# Editing a nanobody against RuvC

Target, the crossover junction endodeoxyribonuclease RuvC from Acidiphilium cryptum: MPIRARIIGIDPGLRFTGFGIIEADGNRLRHVADGVIATDGAAAVAERLHTLDAALARLLATYAPDHAAVEETYVNRNATATLKLGYARGVALLAPARAGIAVAEYGAKTVKRAVVGTGAAEKDQVALMVRRLLPGAAITRADAADALAVAICHAHHLATASRVPAA

Starting nanobody binder, numbered sequentially along its chain: EVQLVESGGGLVQAGGSLRLSCAASGSSISGYDLRWYRQAPGKQRELVASIYSTDRTRYVDSVKGRFTISRDNAENTLYLQMNSLKPEDTAVYYCWDPIGLSGSGSYWGQGTQVTVSS

Folding the sequences together gives this model.
């Protein structure tokens, strides 16, 4: 029996957080929604995190996903940027967990391999493959494409896990 | 689906007042971070005022003391009270939502025209 699941993928960022929602029915993928949550760059960090949390809660209530998948990305070039990403990622994990939604994390190379077939893929290749895997989706933002890629990665993980040999 | 509809614009003489409304449908705006932007012909959209989920407000310097952003959760409506209007306030005014859906969804409402004559 194929597993039917609605998955929200989240590409966290303090200023821009991408989200992408798909339905997986076995190996078939269907686009549901995608977009970006924006915060006010002039606002205090706590206010920006509150905006992100409230927006995620709205999306979770609206789309009622069964699973959340969050990209696990660490960038150690800039300590401030890494810290701000960590804040946003914390909210992206907490919001679905608080709603009782199963949460999975994936590293950037794992996401790229699941979507393109290689962990070294460029962003343009990832976006192109996301559009091919989700025909009819009007994906206009890179952050949204990245979030859909995370969701697709999780869908592939679920499909693989569901192939249990007959006892 | 949340939709934002701006209204209350019009033609007004310098020194006059207008109150803009941004009616939301499909979901409550209680606890939202919301903003007003404006765009004059041939110019980029610029921030005018923000109201945060905590009810804290912020304004660009050019409108401080003249404009007031507020919301009415019972009416599910965001407001911009504009007093002491100047010709340079002439623009299309937009309300803004932090969630921008791809396709038909956006951060923006459709806008309402404000024209201030000298």
């Amino acid at each position: 029996m194929p597993i039917r699941a609605r998955i929200i993928g989240i590409d966290p960022g303090l200023r821009f957080t991408g989200f992408g929602i798909i339905e997986a029915d076995g190996n078939r993928l269907r686009h549901v929604a995608d977009g970006v949550i924006a915060t006010d760059g002039a606002a205090a960090v706590a206010e920006r995190l509150h905006t992100l949390d409230a927006a995620l809660a709205r999306l979770l209530a609206t789309y009622a996903p069964d699973h959340a998948a969050v990209e696990e990305t660490y960038v150690n070039r800039n300590a401030t940027a890494t810290l701000k990403l960590g804040y946003a990622r914390g909210v992206a994990l907490l919001a679905p967990a608080r709603a009782g939604i199963a949460v999975a994390e994936y590293g950037a190379k794992t996401v790229k391999r699941a979507v393109v077939g290689t962990g070294a893929a460029e962003k343009d290749q990832v976006a192109l493959m996301v559009r091919r895997l989700l025909p009819g989706a009007a994906i206009t933002r890179a952050d949204a494409a990245d979030a859909l890629a995370v969701a697709i990665c999780h869908a592939h993980h679920l499909a693989t896990a569901s192939r249990v040999p007959a006892a | 689906e949340v939709q934002l509809v701006e209204s209350g614009g019009g033609l007004v003489q310098a020194g006059g007042s207008l109150r803009l409304s941004c009616a939301a449908s499909g979901s409550s705006i209680s606890g939202y971070d919301l903003r007003w932007y404006r765009q004059a012909p041939g110019k980029q959209r610029e921030l005018v005022a923000s109201i945060y989920s905590t009810d804290r407000t912020r304004y660009v310097d050019s409108v401080k003391g003249r404009f007031t952003i507020s919301r009415d959760n019972a009416e599910n409506t965001l407001y911009l009270q504009m007093n002491s209007l100047k010709p340079e306030d002439t623009a299309v005014y937009y309300c803004w939502d932090p969630i921008g859906l791809s396709g038909s969804g956006s951060y923006w409402g459709q806008g309402t025209q404000v024209t201030v004559s000298s």

All structures and binding outcomes here are computed predictions, not measurements.

## Variant 1

Problem: Is S to R at position 102 predicted to bind better or worse than the starting design?

Solution: Far worse. In the binder's CDR3, S102 pairs backbone to backbone with target strand residue D34, adds another hydrogen bond and nestles against it. With arginine, no reliable binding arrangement emerges. Its charge might seem to suit an aspartate, but its length probably does not fit here.

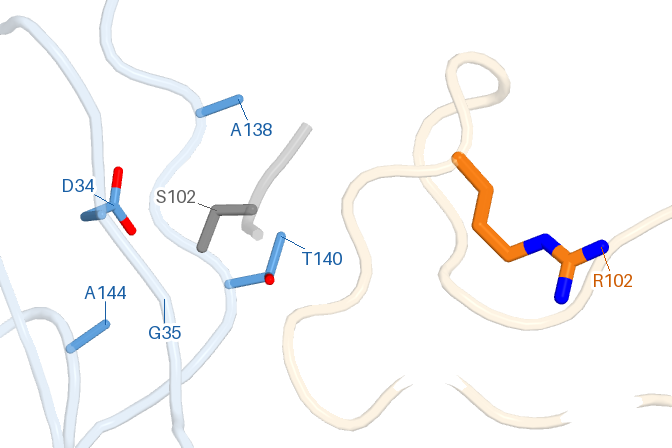
S to R at position 102 is overlaid on the earlier pose near target D34, with the old side chain gray, the new one orange and target residues blue. These views use one predicted model apiece and draw its polar contacts as dashes; some don't hold up in repeat predictions, and the text doesn't count them.

## Variant 2

Problem: Suppose R to A at position 35 and P to T at position 98 are introduced. What is expected of binding?

Solution: It probably weakens greatly. Binder R35 (CDR1) forms a salt bridge with target D40, while P98 (CDR3) bonds to the backbone of target A38 and rests against T51. The variant has no dependable placement. Alanine cannot keep the salt bridge, though either edit could be responsible.

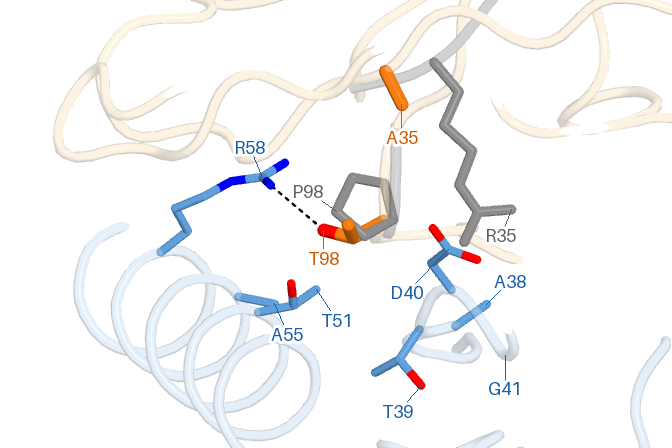
R to A at position 35 and P to T at position 98 appear with target A38, D40 and T51.

## Variant 3

Problem: Is T to K at position 54 with Y to M at position 107 predicted to be affinity-enhancing, affinity-reducing or neutral?

Solution: Strongly affinity-reducing, by prediction. Binder T54 (CDR2) only grazes target E47, but Y107 (CDR3) lies over target V36 and A38 and hydrogen-bonds to R141 and the V36 backbone. The variant's position becomes uncertain. Methionine lacks tyrosine's ring and hydroxyl, a plausible cause, though the lysine may contribute.

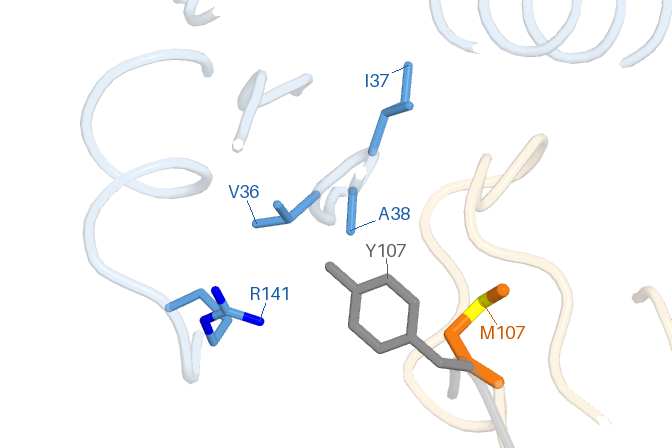
Y to M at position 107 is overlaid on the earlier pose beside target V36, A38 and R141.

## Variant 4

Problem: Would Y to V at position 32 be expected to outcompete the running best for the target?

Solution: Yes, plausibly it would. Binder Y32 (CDR1) leans on target helix residue R58 and hydrogen-bonds to it. Valine keeps only the packing. The contacts alone do not explain the gain, though a compact side chain may sit more easily against the arginine. This variant becomes the running best.

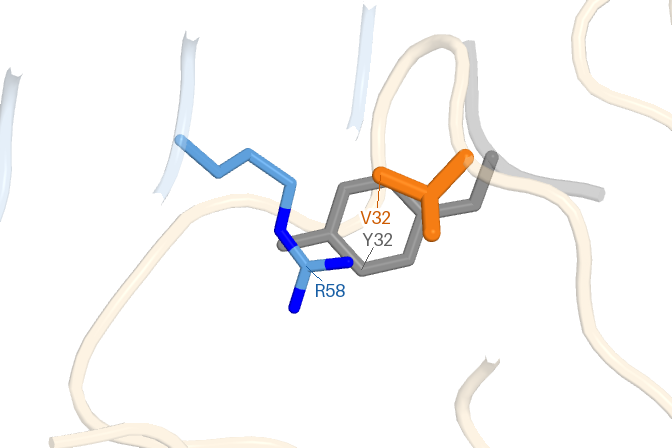
Y to V at position 32 is shown with target R58.

## Variant 5

Problem: By your best estimate, does S to T at position 28 with S to N at position 106 strengthen, weaken or preserve binding?

Solution: Preserves it, by this estimate. Binder position 28 (CDR1) brushes target R58 with either side chain. Position 106 (CDR3) goes from no lasting contact to a faint one with target T140. These mild polar swaps at the rim seem to matter little, and neither is kept.

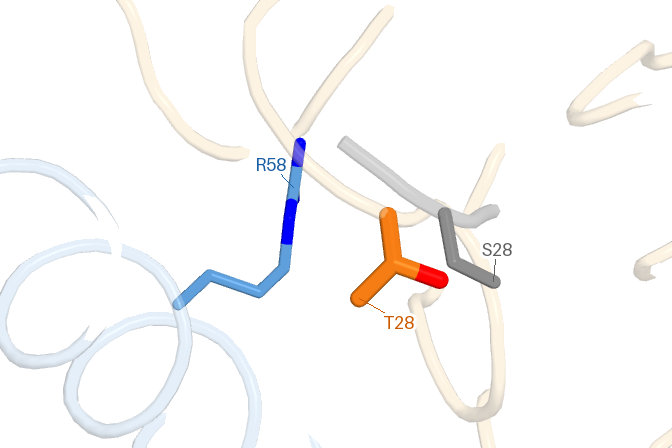
S to T at position 28 is shown with target R58.

## Variant 6

Problem: Do G to Y at position 31, S to L at position 53, L to A at position 101 and G to W at position 103 together hurt predicted binding?

Solution: Yes, predicted binding suffers badly. Binder S53 (CDR2) hydrogen-bonds to target H50, and L101 (CDR3) rests on target F19. Binder G31 skims target H50 and A54, and G103 skims A138. No convincing complex forms. Crowding from the new rings, the lost hydroxyl or the shortened hydrophobic side chain could each be at fault.

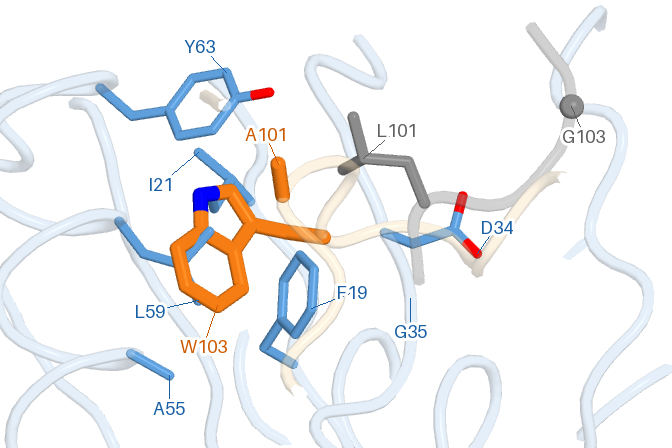
L to A at position 101 and G to W at position 103 are overlaid on the earlier pose near target F19, D34 and L59.

## Variant 7

Problem: Is S to T at position 28, alone, predicted to bind better or worse than the running best?

Solution: Neither; about the same. Threonine adds a methyl group but, like serine, makes only glancing contact with target R58. The running best stands.

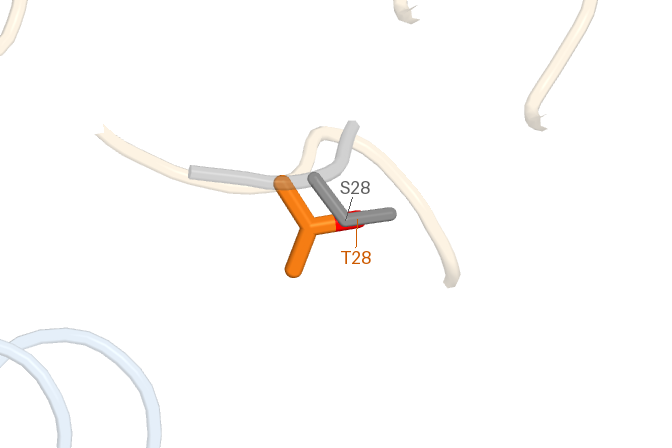
S to T at position 28 is shown with no target residue near enough to draw.

## Variant 8

Problem: Suppose the binder takes S to K at position 27, S to R at position 53, P to R at position 98 and S to N at position 102. What is expected of binding?

Solution: It probably weakens sharply. Binder S27 is peripheral, but S53, P98 and S102 hydrogen-bond to target H50, A38 and D34, respectively. The variant finds no trustworthy pose. Long, charged side chains may crowd these close contacts, and the lysine may be repelled by target R58, but the effects cannot be separated.

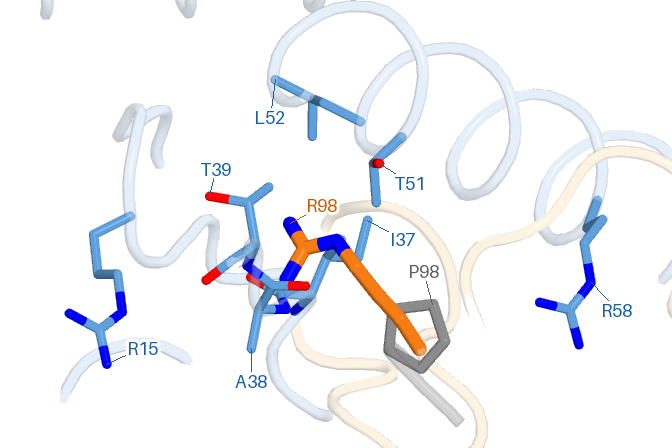
P to R at position 98 is overlaid on the earlier pose near target I37, A38 and T51.

## Variant 9

Problem: Classify the predicted effect of D to S at position 33 with S to F at position 102 as affinity-enhancing, affinity-reducing or neutral.

Solution: Markedly affinity-reducing, as computed. Binder D33 (CDR1) sits against target T51, and S102 bonds to target D34. The variant cannot be placed with confidence. Phenylalanine, like arginine earlier, may be too large for position 102, although the edit at 33 could also matter.

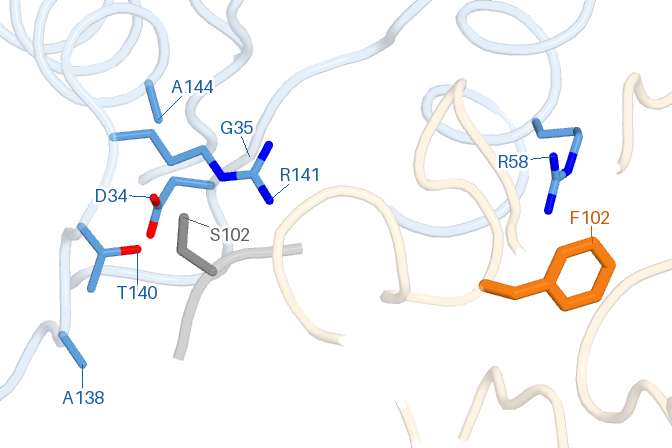
S to F at position 102 is overlaid on the earlier pose near target D34, T140 and A144.

## Variant 10

Problem: Would G to M at position 100 be expected to outcompete the running best?

Solution: Plausibly not; they look evenly matched. The binder's CDR3 keeps its backbone hydrogen bond to target V36, and methionine adds packing there. Meanwhile binder Y107 loses its hold on target V36 and A38. Gain and loss may cancel, and the edit is not kept.

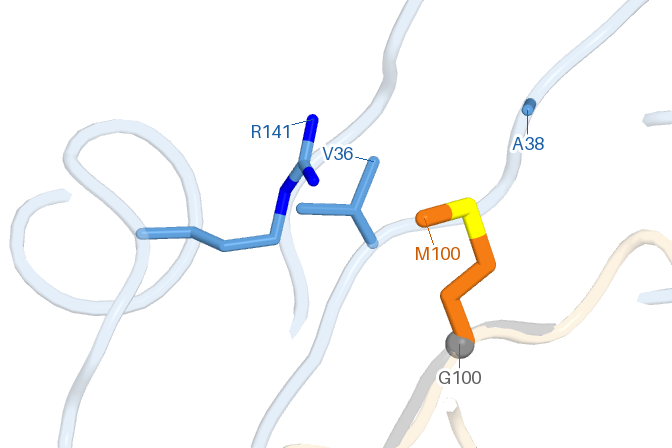
G to M at position 100 is shown with target V36, A38 and R141.

## Variant 11

Problem: What is your estimate for Y to N at position 52, R to L at position 56, R to F at position 58 and S to L at position 102: stronger, weaker or preserved binding?

Solution: Much weaker, by this estimate. In CDR2, Y52 hydrogen-bonds to target D40 and covers D40 and A43, R56 forms a salt bridge with target E47, and the binder's own R58 hovers near D40. No clear pose remains. Removing positive charge beside this acidic patch is a likely cost, but the lost ring and the disturbed contact between binder S102 and target D34 are also candidates.

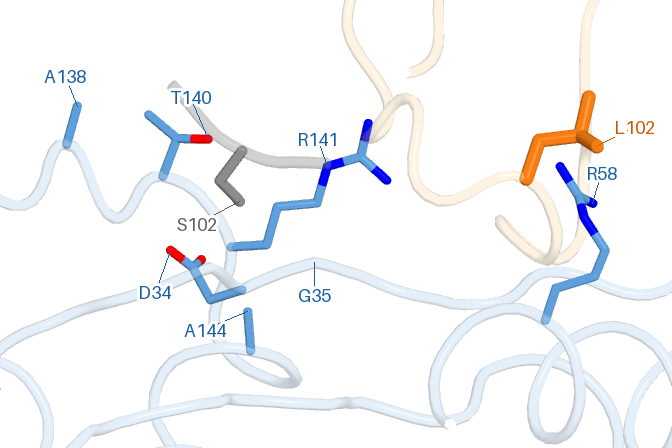
S to L at position 102 is overlaid on the earlier pose near target D34, T140 and A144.

## Variant 12

Problem: Does R to W at position 58 hurt the binder's predicted binding?

Solution: Yes, it is predicted to hurt severely. Binder R58 lightly touches target D40, A42 and A43, whereas tryptophan just reaches target E47. Such faint contacts hardly explain the drop. Arginine's charge may attract the acidic patch even without a steady salt bridge.

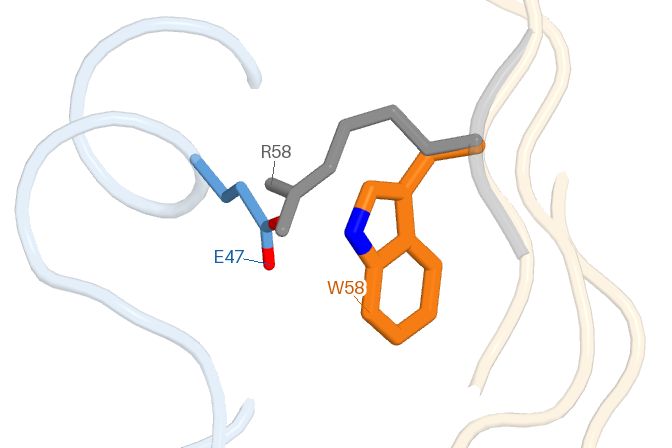
R to W at position 58 is shown near target E47, with the old binder overlaid on the new pose.

## Variant 13

Problem: With R to Q at position 35, Y to F at position 52, R to L at position 58 and Y to F at position 107, is predicted binding better or worse than the running best's?

Solution: Far worse. Binder R35, Y52 and R58 gather around target D40, while Y107 hydrogen-bonds to target V36 and R141. The modelled complex becomes unreliable. Both rings survive, so the missing hydroxyls and positive charges are reasonable suspects, with none singled out.

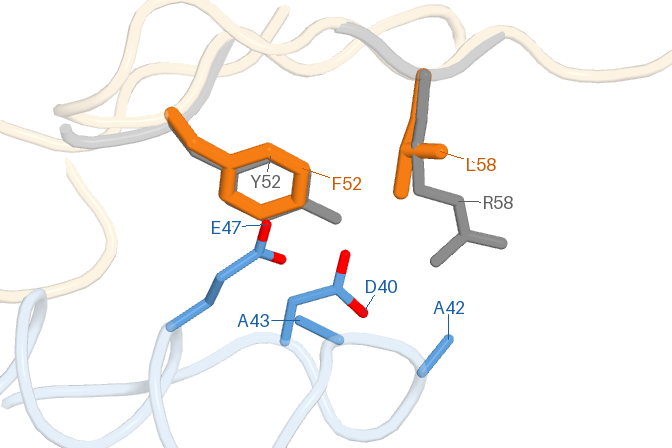
Y to F at position 52 and R to L at position 58 are overlaid on the earlier pose near target D40, A43 and E47.

## Variant 14

Problem: Suppose S to W at position 27 and P to V at position 98 are introduced. What is expected of binding?

Solution: It likely improves greatly. Binder S27 (CDR1) scarcely reaches target R58, but tryptophan spreads across R58, L59 and T62. Binder V98 keeps the backbone bond to target A38 while giving up packing against T51. Elsewhere, binder T54 settles against target H50, and Y107 stops leaning on target V36. The added helix coverage is an attractive explanation, though neither edit is tested alone. Both enter the running best.

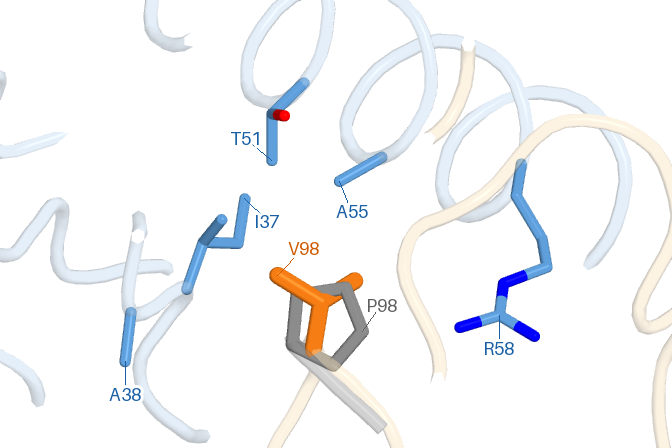
P to V at position 98 is shown with target I37, A38 and T51.

## Variant 15

Problem: Is S to T at position 28 with D to G at position 55 predicted to be affinity-enhancing, affinity-reducing or neutral?

Solution: Strongly affinity-reducing, by prediction. In the running best, binder S28 hydrogen-bonds through its backbone to target R58; T28 loses that bond. Binder position 55 (CDR2) has no stable target contact either way, yet neighboring T54 loses its bond to target E47. Binder R35 and V98 gain contacts with target A38 and T51, respectively. The loops may shift unfavorably, but the cause is unclear.

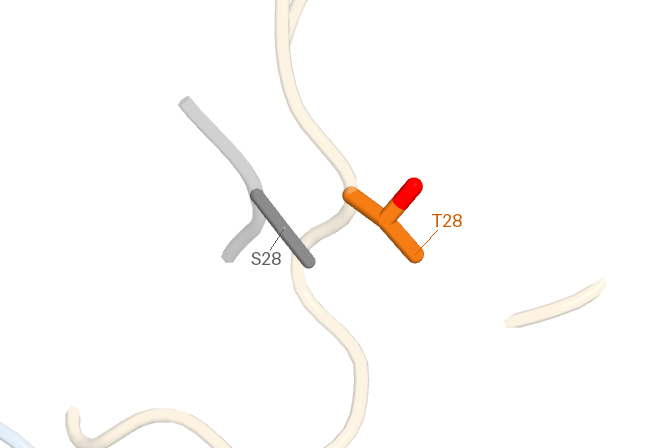
S to T at position 28 appears without target residues, as none lies close enough.

## Variant 16

Problem: Would I to N at position 99 be expected to outcompete the running best?

Solution: No, plausibly it would lose by a wide margin. Binder I99 (CDR3) fits among target F19, A55, R58 and L59, a largely hydrophobic pocket between strand and helix. With asparagine, no credible pose is found. A polar amide probably suits this pocket poorly, pointing to I99 as an anchor.

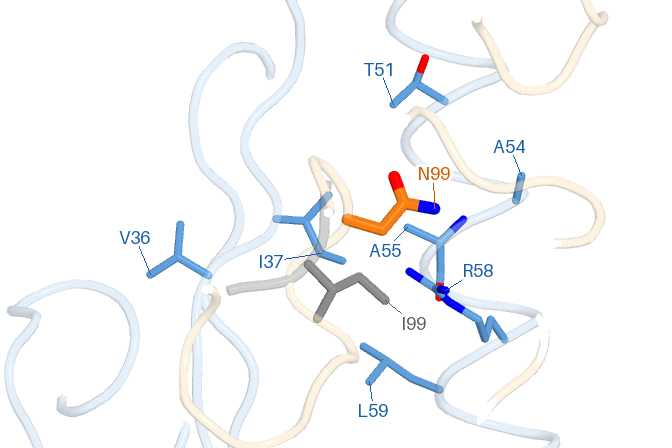
I to N at position 99 is overlaid on the earlier pose near target A55, R58 and L59.

## Variant 17

Problem: By your best estimate, does S to Y at position 53 with D to S at position 97 strengthen, weaken or preserve binding?

Solution: Weakens it greatly, by this estimate. Binder Y53 still bonds to target H50 and adds packing with H50 and A54, but loses serine's bond to the T51 backbone. In CDR3, S97 gives up aspartate's salt bridge with target R58. Binder Y52 moves from target D40 to E47, binder R58 pairs with E47, and the backbone bond to target R58 passes from binder S28 to S30. The lost bridge or this rearrangement may outweigh the new contacts.

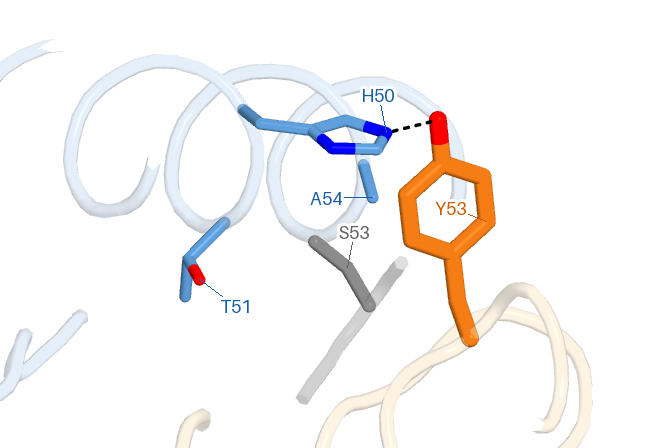
S to Y at position 53 is shown with target H50, T51 and A54.

## Variant 18

Problem: Do S to T at position 28, D to G at position 55, T to I at position 57 and G to R at position 100 together hurt predicted binding?

Solution: No, they are predicted to help. Binder T28 and R100 retain the backbone bonds to target R58 and V36, respectively, while positions 55 and 57 make no persistent target contact. Binder Y52 loses packing with target A43, and I99 with target R58. These contacts do not explain the gain. The edits at 28 and 55 fare badly as a pair in variant 15, so their effect appears to depend on context. All four are kept.

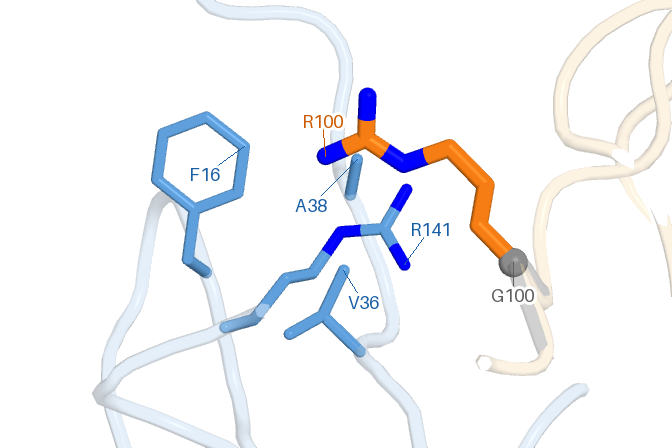
G to R at position 100 is shown with target V36, A38 and R141.

## What this target wants

The overall best is variant 18, which also carries the edits of variants 4 and 14 and is predicted to bind far better than the start.

Its sequence: EVQLVESGGGLVQAGGSLRLSCAASGWTISGVDLRWYRQAPGKQRELVASIYSTGRIRYVDSVKGRFTISRDNAENTLYLQMNSLKPEDTAVYYCWDVIRLSGSGSYWGQGTQVTVSS

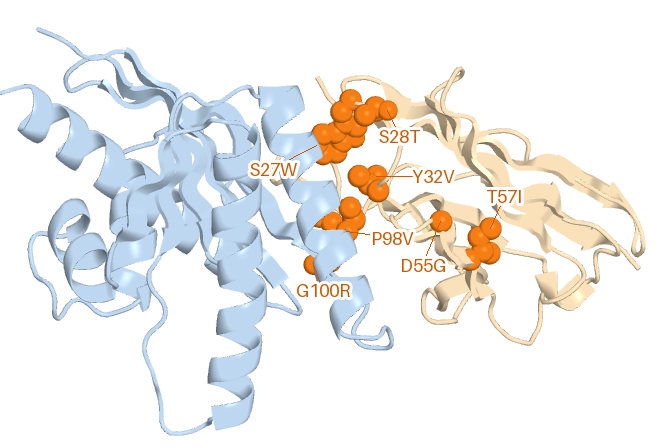
The whole final complex shows the target in pale blue, the binder in pale orange and side chains that differ from the start as orange spheres.

The predictions favor a CDR3 that pairs with the target strand, joining the backbones of binder positions 98, 100 and 102 to target A38, V36 and D34. Position 100 accepts long side chains, and 98 accepts valine. Position 102 appears to need small, polar serine, since every variant that enlarges it fares poorly. Hydrophobic I99 fills the pocket at target F19, A55 and L59, with binder L101 also against F19.

Around target R58, the favored designs have aromatic W27, compact V32, a backbone bond from T28 and a salt bridge from acidic D97. Along the same helix, polar binder residues D33 and S53 bond to target T51 and H50. The acidic target residues D40 and E47 are met by the hydroxyls of binder Y52 and T54 and the positive charges of binder R58 and R56.

The clearest things to avoid, by these predictions, are asparagine at binder position 99, arginine at 102 and tryptophan at 58. Replacing binder R35, Y52, S53, R56, D97 or Y107 also looks risky, though that evidence comes only from combined edits.